A binder at this site on the DUF4160 domain-containing protein from Bacteroidales faces a mixed chemical problem. Methionines on a strand and branched residues on a helix offer greasy surface to cover, but beside them sit carboxylates and backbone groups that are costly to bury without hydrogen-bond partners.

Target sequence: MPKIFEYFGFIFYFFSNEHEPIHVHVIHGGKESIFDLIMMDGELVEIHVREKKGAEPLPEKDKRTAEEFIRKYHKNIIDKWVKFFVLKQSVRSTNIKKKL

Starting antibody Fv: VH: EVQLLESGGGLVQPGGSLRLSCAASGFTFGDYWMSWVRQAPGKGLEWVSSINSDGSSTYYADSVKGRFTISRDNSKNTLYLQMNSLRAEDTAVYYCARGGDKDSRSKAIGSVWGQGTTVTVSS VL: QAVLTQPASLSASPGASASLTCTLRSGDRIITFFVYWYQQKPGSPPQYLLRYYSDSFKQQGSGVPSRFSGSKDASANAGILLISGLQSEDEADYYCMISHSNRNVFGGGTKLTVL

Computed backbone of the complex, before any changes:
């Protein structure tokens, strides 16, 4: 499953599901949570956080950091998602070195 | 019954002004985004302007920006469109349409439209 | 600015299906929008048919027959209105719309003729 972003020890990646709401898995410090991107009218209106079965969830501070990242880069995340799942193209991980 | 009723259309010369009104009933007017949409004779629908529920934010198509002013009076359940510096290309049927509730995720025009009022800009 | 492109006209036979396309011409992806569909007959205001985001997030207009349905072709960056079991009363103009950056963007409309 492709890694799509790295950000100060956070890893963002897609899992296998082109028919669900767009979602991103986020790993930090060996812990993982799933972030559903709820889009309305081209705008990100909500990020729904859920647990991955068998993984320790991200602590609340890391959830907030991941949500802030996702809000800032949601258009890039959506573009990578379309490229990978709809257009069947490879995607590269982008390393973001600039603080939010 | 949810209703929108436009008025104030008519014949006006180029460079003139006209004020359209839209009377709302059957719903809590102050909870909704409202829009004006126009349709020139034989042409498609063109969004003109939108205003949020309390009137604090307004948005305009580039073709009307600077000439038209959308406003609302929630105490009178009425939406307005002040049209100045009118041009022949502003000739159209003008519809008022209800957008999303202030608490909804979408601001988009939905199912509630008025019958339209006709504006003719001609010498 | 976002632009929605629709074919100007389409013809189909009674009882057949019509597939009306609405292509988003911008850097945005159609998969992130509700696509709204309206029917308009001569002398009448537009009538709301439905909106479609996904199979899990869609809404049929009140009293609109189920033979009207929405979908998307994400590779073409397009919304689609499918009308199955075409009837003579389906002859009308059809508009798609999205809300983009607090603007309501309409397509140019498709005139559907049922022959």
């Amino acid at each position: 499953m492709p890694k799509i972003f790295e950000y100060f020890g956070f890893i963002f990646y897609f899992f296998s599901n082109e028919h669900e709401p767009i979602h991103v898995h986020v790993i930090h410090g060996g812990k993982e949570s799933i972030f559903d991107l709820i889009m309305m009218d081209g705008e990100l209106v909500e990020i729904h956080v859920r647990e991955k079965k068998g993984a320790e969830p991200l602590p609340e501070k890391d959830k907030r950091t991941a949500e802030e990242f996702i809000r800032k880069y949601h258009k890039n995340i959506i573009d990578k998602w379309v490229k990978f799942f709809v257009l069947k193209q490879s995607v590269r991980s982008t390393n973001i070195k600039k603080k939010l | 019954e949810v209703q929108l009723l436009e008025s104030g259309g008519g014949l006006v010369q180029p460079g003139g002004s006209l004020r359209l009104s839209c009377a709302a009933s059957g719903f809590t007017f102050g909870d909704y985004w409202m829009s004006w949409v126009r349709q020139a004779p034989g042409k498609g629908l063109e969004w003109v302007s939108s205003i949020n529920s309390d009137g604090s934010s307004t948005y305009y198509a580039d073709s009307v920006k600077g000439r038209f002013t959308i406003s609302r009076d929630n105490s009178k359940n009425t939406l307005y469109l002040q049209m100045n510096s009118l041009r022949a290309e502003d000739t159209a049927v003008y519809y008022c349409a209800r957008g999303g509730d202030k608490d909804s995720r979408s601001k988009a025009i939905g199912s509630v439209w008025g019958q339209g009022t006709t504006v003719t800009v001609s010498s | 600015q976002a632009v929605l492109t629709q074919p100007a006209s389409l013809s189909a036979s009674p009882g057949a299906s019509a597939s009306l396309t609405c292509t988003l011409r911008s850097g945005d992806r159609i998969i992130t929008f509700f696509v709204y569909w309206y029917q308009q007959k001569p002398g009448s205001p537009p009538q709301y048919l439905l909106r479609y985001y996904s199979d899990s997030f869609k809404q049929q207009g009140s009293g609109v027959p189920s033979r009207f349905s929405g979908s998307k072709d994400a590779s073409a960056n397009a919304g689609i209105l499918l009308i199955s079991g075409l009837q003579s009363e389906d002859e009308a103009d059809y508009y798609c719309m999205i809300s983009h950056s607090n603007r309501n963007v309409f397509g140019g409309g498709t005139k559907l003729t049922v022959l």

Every structure and binding effect described here is predicted by computation, not measured. Numbering runs sequentially along each chain. Each mutant is made from and compared with the parent sequence, the best design so far, which changes only where stated.

## Mutant 1

What does light-chain p.Thr32Ile + p.Asn104Leu do? The mutant is predicted to bind worse. In CDR-L1, Thr32 rests against target Met39 and Ile78 and forms a backbone hydrogen bond with target Gly42, while light-chain Asn104 has no stable contact. The mutant cannot be placed reliably, so its contacts are unknown.

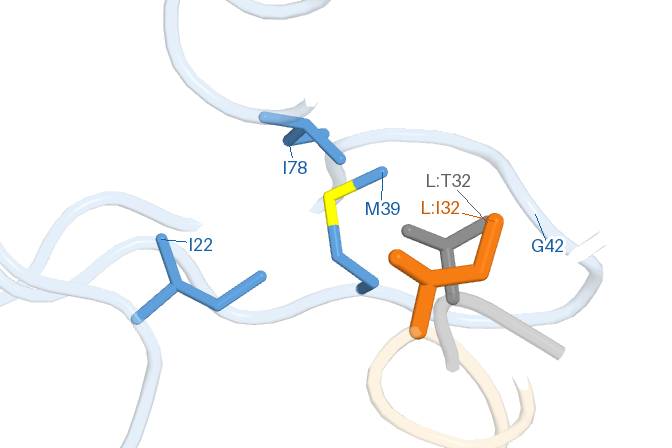
Light-chain p.Thr32Ile near target Met39, Gly42 and Ile78, with the old side chain gray, the new one orange and target residues blue. Dashes in these pictures mark polar contacts in a single prediction; the text follows the consensus of the predictions, so the two can differ.

## Mutant 2

How does heavy-chain p.Ala108Val + light-chain p.Thr32Asp fare? It is computed to be strongly unfavorable. Heavy-chain Ala108 only grazes target Asp41. No dependable structure emerges, but a charge beside target Met39 and Ile78 is plausibly expensive to strip of water.

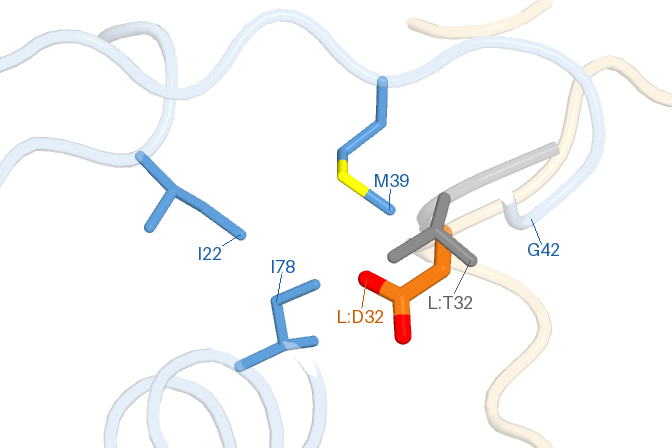
Light-chain p.Thr32Asp, overlaid on the parent's pose, near target Met39 and Ile78.

## Mutant 3

What follows from heavy-chain p.Ser106Leu + light-chain p.Thr32Trp? Predicted binding is worse. In CDR-H3, Ser106 touches target Met40 and hydrogen-bonds to target Asp41. Leucine lacks its hydroxyl and tryptophan adds bulk, though the uncertain geometry leaves the cause open.

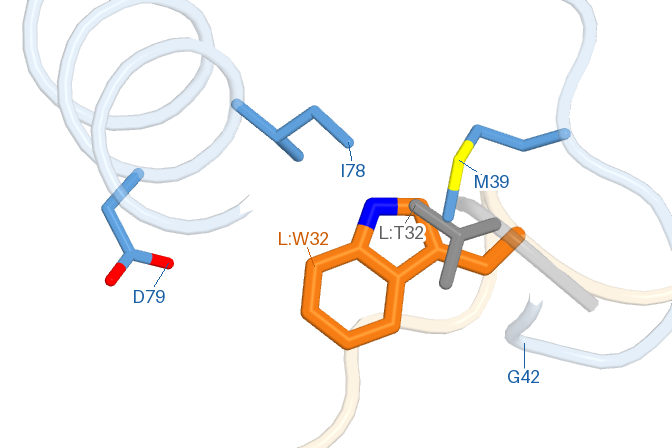
Light-chain p.Thr32Trp beside target Met39, Gly42 and Ile78.

## Mutant 4

What is the effect of heavy-chain p.Arg105Gly + light-chain p.Thr32Asp? This mutant is predicted to bind far worse. Heavy-chain Arg105 lies against target Met40 and Val45 and forms a salt bridge with target Glu46. The new arrangement is unresolved, but glycine removes that side chain, and a second large loss with aspartate casts suspicion on its charge.

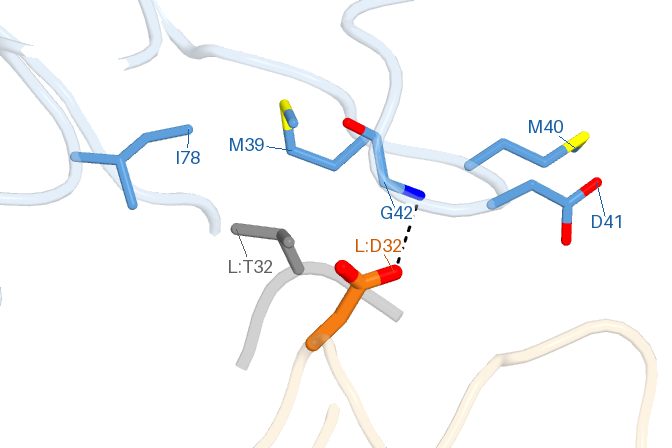
Light-chain p.Thr32Asp beside target Met39, Asp41 and Ile78.

## Mutant 5

How does heavy-chain p.Ser106His + light-chain p.Phe33Met compare? The pair is computed to be unfavorable. Light-chain Phe33 covers target Asp41 and Gly42. Flexible methionine may cover that loop less well than a flat ring, though no trustworthy structure confirms it.

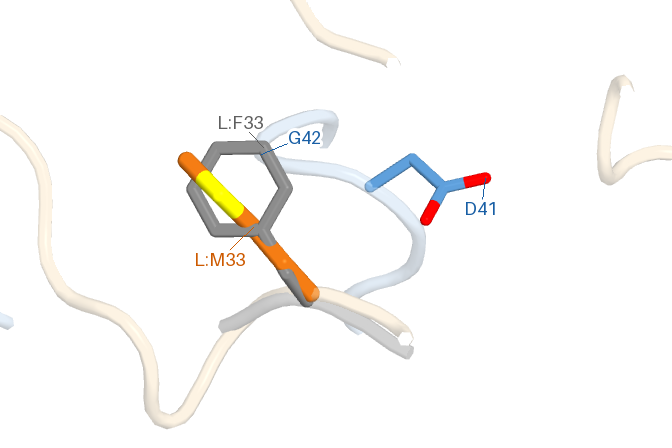
Light-chain p.Phe33Met at target Asp41 and Gly42.

## Mutant 6

What about heavy-chain p.Ser106Tyr + light-chain p.Phe33Leu? It is predicted to bind worse. Both mutations replace neighbors of target Asp41, one adding a ring and one removing a ring. Where the new side chains settle is unclear.

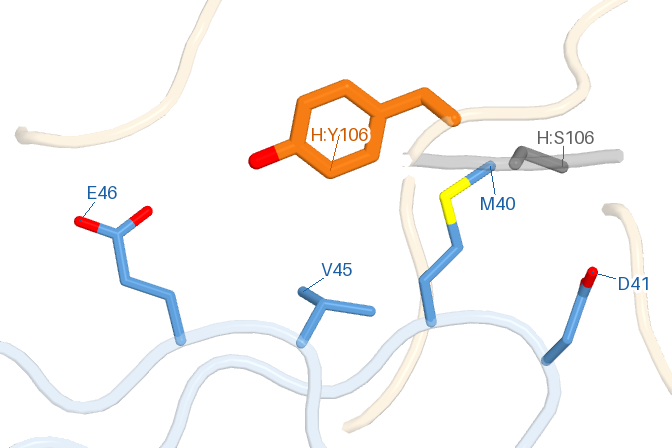
Heavy-chain p.Ser106Tyr near target Met40 and Asp41.

## Mutant 7

What comes of heavy-chain p.Trp33Ala + p.Arg105Gly + light-chain p.Thr32Pro? The combination is computed to be unfavorable, with no reliable placement. Heavy-chain Trp33 has no lasting contact to lose, but glycine forfeits the salt bridge to target Glu46, and proline may distort the backbone facing target Gly42.

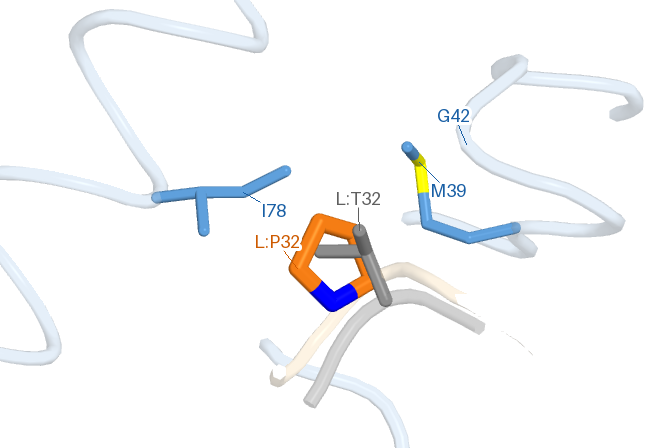
Light-chain p.Thr32Pro beside target Met39, Gly42 and Ile78.

## Mutant 8

Where does heavy-chain p.Arg105Ser + light-chain p.Thr32Ile stand? Worse binding is predicted. Serine cannot form the salt bridge with target Glu46, and isoleucine replaces threonine's hydroxyl with hydrocarbon. The modelled complex is too uncertain to show which matters.

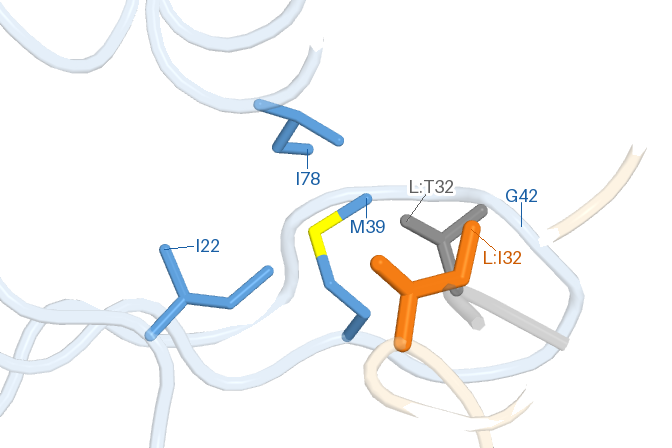
Light-chain p.Thr32Ile among target Ile22, Met39 and Ile78.

## Mutant 9

What does heavy-chain p.Arg105Lys + light-chain p.Arg29Tyr + p.Phe33Tyr do? The mutant is predicted to bind far better and becomes the parent sequence. Like the arginine it replaces, light-chain Tyr29 contacts target Ile78 and Val82, but it trades a salt bridge with target Asp79 for packing and a hydrogen bond. A ring tipped with a hydroxyl plausibly suits this greasy yet acidic helix.

Light-chain Tyr33 still covers target Asp41 and Gly42, and light-chain Phe34 gains a backbone hydrogen bond to that aspartate. Salt bridges from heavy-chain position 105 to target Glu46 and from light-chain Asp28 to target Lys75 disappear. No single mutation can be given the credit.

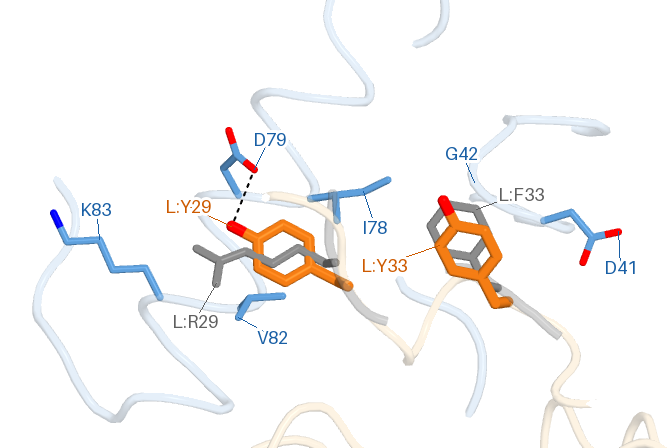
Light-chain p.Arg29Tyr + p.Phe33Tyr with target Asp41, Gly42, Ile78, Asp79 and Val82.

## Mutant 10

How does light-chain p.Phe34Asn + p.Ser99Asn fare? It is computed to be favorable, and both mutations are carried forward. Light-chain position 34 gives up contact with target Met40 but adds a hydrogen bond to target Asp41, an apt partner for an amide. Light-chain Tyr53 and Phe57 now lean on the methionine, perhaps compensating, while Asn99 in CDR-L3 touches the aspartate less than serine does.

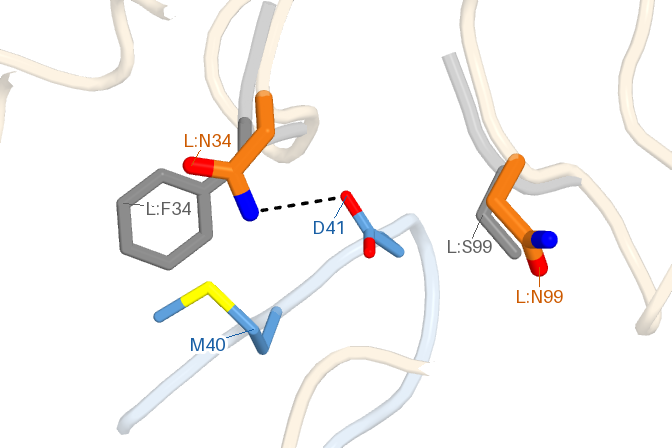
Light-chain p.Phe34Asn + p.Ser99Asn at target Met40 and Asp41.

## Mutant 11

What follows from light-chain p.Tyr29Met + p.Tyr33Asn + p.Ser56Lys? Predicted binding is far worse. Light-chain Ser56 merely brushes target Glu20, so losing the rings on the target's helix and loop seems the likelier cause, although the new contacts cannot be assigned.

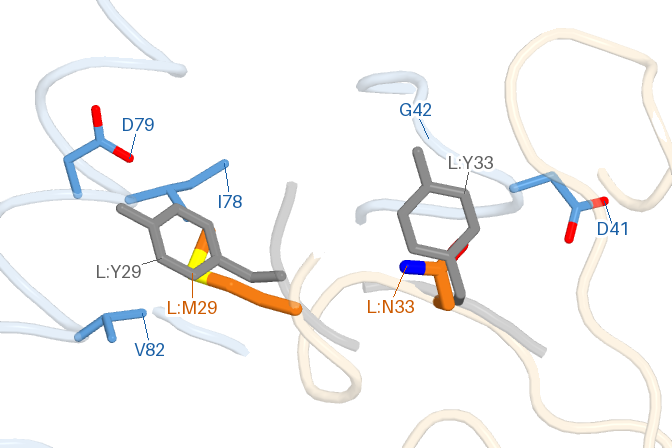
Light-chain p.Tyr29Met + p.Tyr33Asn near target Asp41, Gly42 and Asp79.

## Mutant 12

What is the effect of light-chain p.Thr32Trp + p.Ser54Tyr? The pair is computed to be unfavorable. Tryptophan keeps threonine's contacts and also reaches target Ile22, Ile78, Trp81 and Val82. However, light-chain Tyr29 loses its packing against target Ile78 and Asp79, and light-chain position 54 exchanges a hydrogen bond to target Glu20 for simple contact. The added surface apparently does not repay these losses.

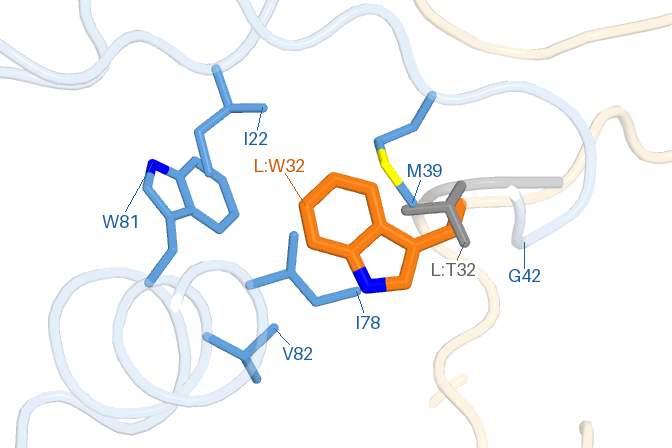
Light-chain p.Thr32Trp among target Ile22, Met39, Ile78, Trp81 and Val82.

## Mutant 13

How does light-chain p.Tyr29Val + p.Tyr33Leu + p.Tyr53Val compare? It is predicted to bind much worse. In CDR-L2, Tyr53 hydrogen-bonds to the backbone of target Met39 and rests on target Met40. No convincing complex results, but these shorter aliphatic side chains cannot reproduce tyrosine's hydrogen bonds.

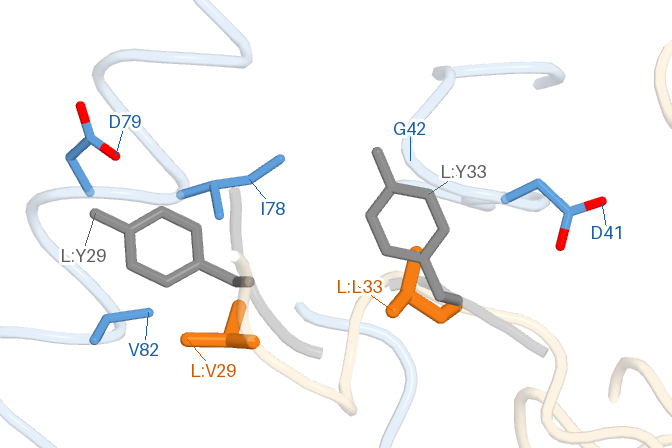
Light-chain p.Tyr29Val + p.Tyr33Leu near target Asp41, Ile78 and Asp79.

## Mutant 14

What comes of light-chain p.Tyr33Asn + p.Phe57Ile + p.Asn99Tyr? Together they are computed to be unfavorable. Light-chain Asn33 hydrogen-bonds to the backbone of target Gly42 instead of covering the loop, the isoleucine leaves target Met40, and the new tyrosine meets target Asp41. Light-chain Thr32 and Asn34 lose their backbone hydrogen bonds to that aspartate, suggesting that CDR-L1 sits less snugly.

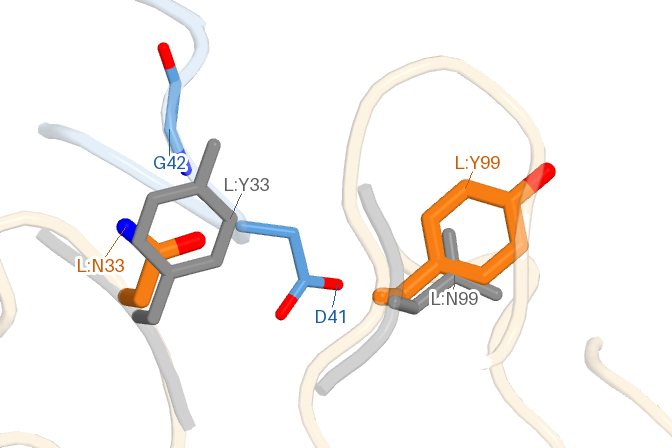
Light-chain p.Tyr33Asn + p.Asn99Tyr at target Asp41 and Gly42.

## Mutant 15

What about light-chain p.Thr32Asn + p.Asn34Ser? Far worse binding is predicted. Light-chain Asn32 retains contact with target Met39 and Gly42, while the serine only skims target Met40. Both positions lose their hydrogen bonds to target Asp41, which probably explains the drop.

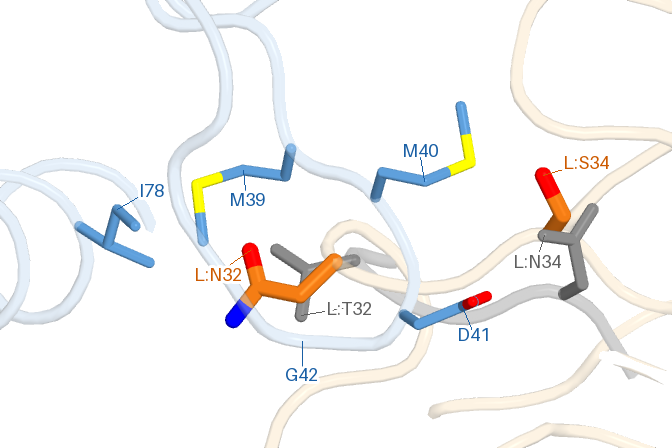
Light-chain p.Thr32Asn + p.Asn34Ser along target Met39, Met40, Asp41 and Gly42.

## Mutant 16

Where does light-chain p.Tyr33Phe + p.Phe57Asn stand? It is predicted to bind better and becomes the parent sequence. Light-chain Phe33 covers target Asp41 and Gly42 as tyrosine does, so the hydroxyl appears dispensable. Light-chain Asn57 keeps only faint contact with target Met40. These contacts do not explain the gain.

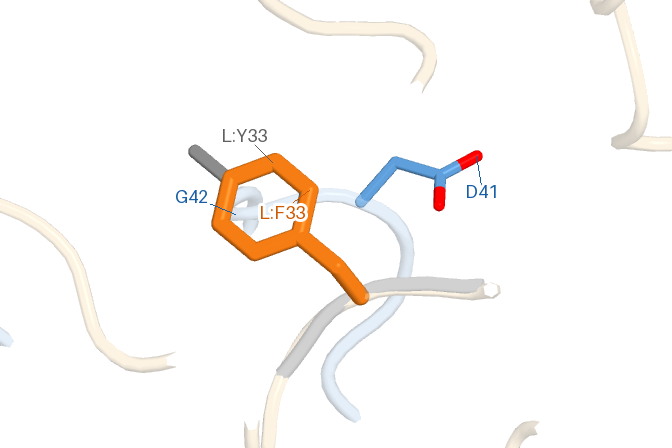
Light-chain p.Tyr33Phe at target Asp41 and Gly42.

## Mutant 17

What does light-chain p.Tyr29Phe + p.Phe33Thr do? It is computed to be strongly unfavorable. Light-chain Phe29 stays on the helix but loses the hydrogen bond to target Asp79. The threonine hydrogen-bonds to target Asp41 yet leaves target Gly42, and light-chain Tyr53 slips off target Met40. The missing hydroxyl, the missing ring or both could be responsible.

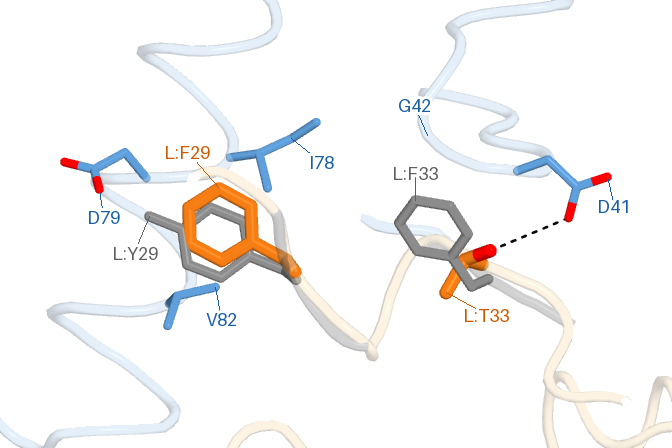
Light-chain p.Tyr29Phe + p.Phe33Thr with target Asp41, Gly42 and Asp79.

The best design overall is mutant 16, predicted to bind far better than the start, with a confidently modelled interface. It carries heavy-chain p.Arg105Lys + light-chain p.Arg29Tyr + p.Phe34Asn + p.Phe57Asn + p.Ser99Asn.

Its sequence: VH: EVQLLESGGGLVQPGGSLRLSCAASGFTFGDYWMSWVRQAPGKGLEWVSSINSDGSSTYYADSVKGRFTISRDNSKNTLYLQMNSLRAEDTAVYYCARGGDKDSKSKAIGSVWGQGTTVTVSS VL: QAVLTQPASLSASPGASASLTCTLRSGDYIITFNVYWYQQKPGSPPQYLLRYYSDSNKQQGSGVPSRFSGSKDASANAGILLISGLQSEDEADYYCMINHSNRNVFGGGTKLTVL

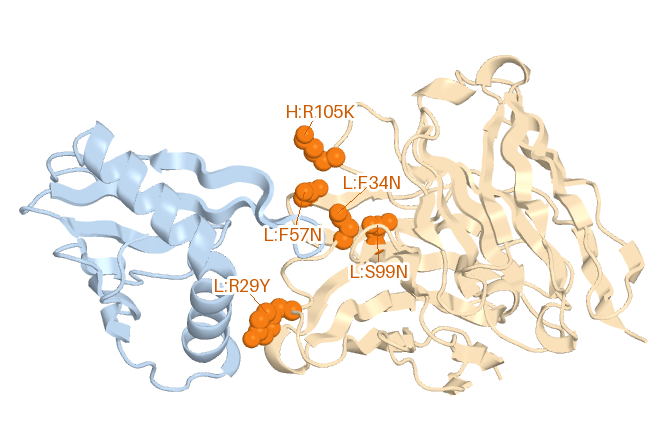
The final complex, with the target pale blue, the binder pale orange and side chains that differ from the start as orange spheres.

The predictions favor an interface carried by the light chain, chiefly CDR-L1. Light-chain Tyr29 supplies a ring for target Ile78 and Val82 and a hydroxyl for target Asp79. The target's Asp41–Gly42 loop is best met by a compact threonine at light-chain position 32, an aromatic ring at 33 and an amide at 34, with backbone hydrogen bonds intact. Around this core, light-chain Tyr53 engages target Met39 and Met40, while nonpolar light-chain Ile31 and Ala74 meet target Trp81 and Val86, respectively.

The predictions disfavor charge or extra bulk at light-chain position 32, loss of the rings at 29 and 33, and disruption of the hydrogen bonds to target Asp41. Because every mutant combines mutations, each of these preferences remains an inference.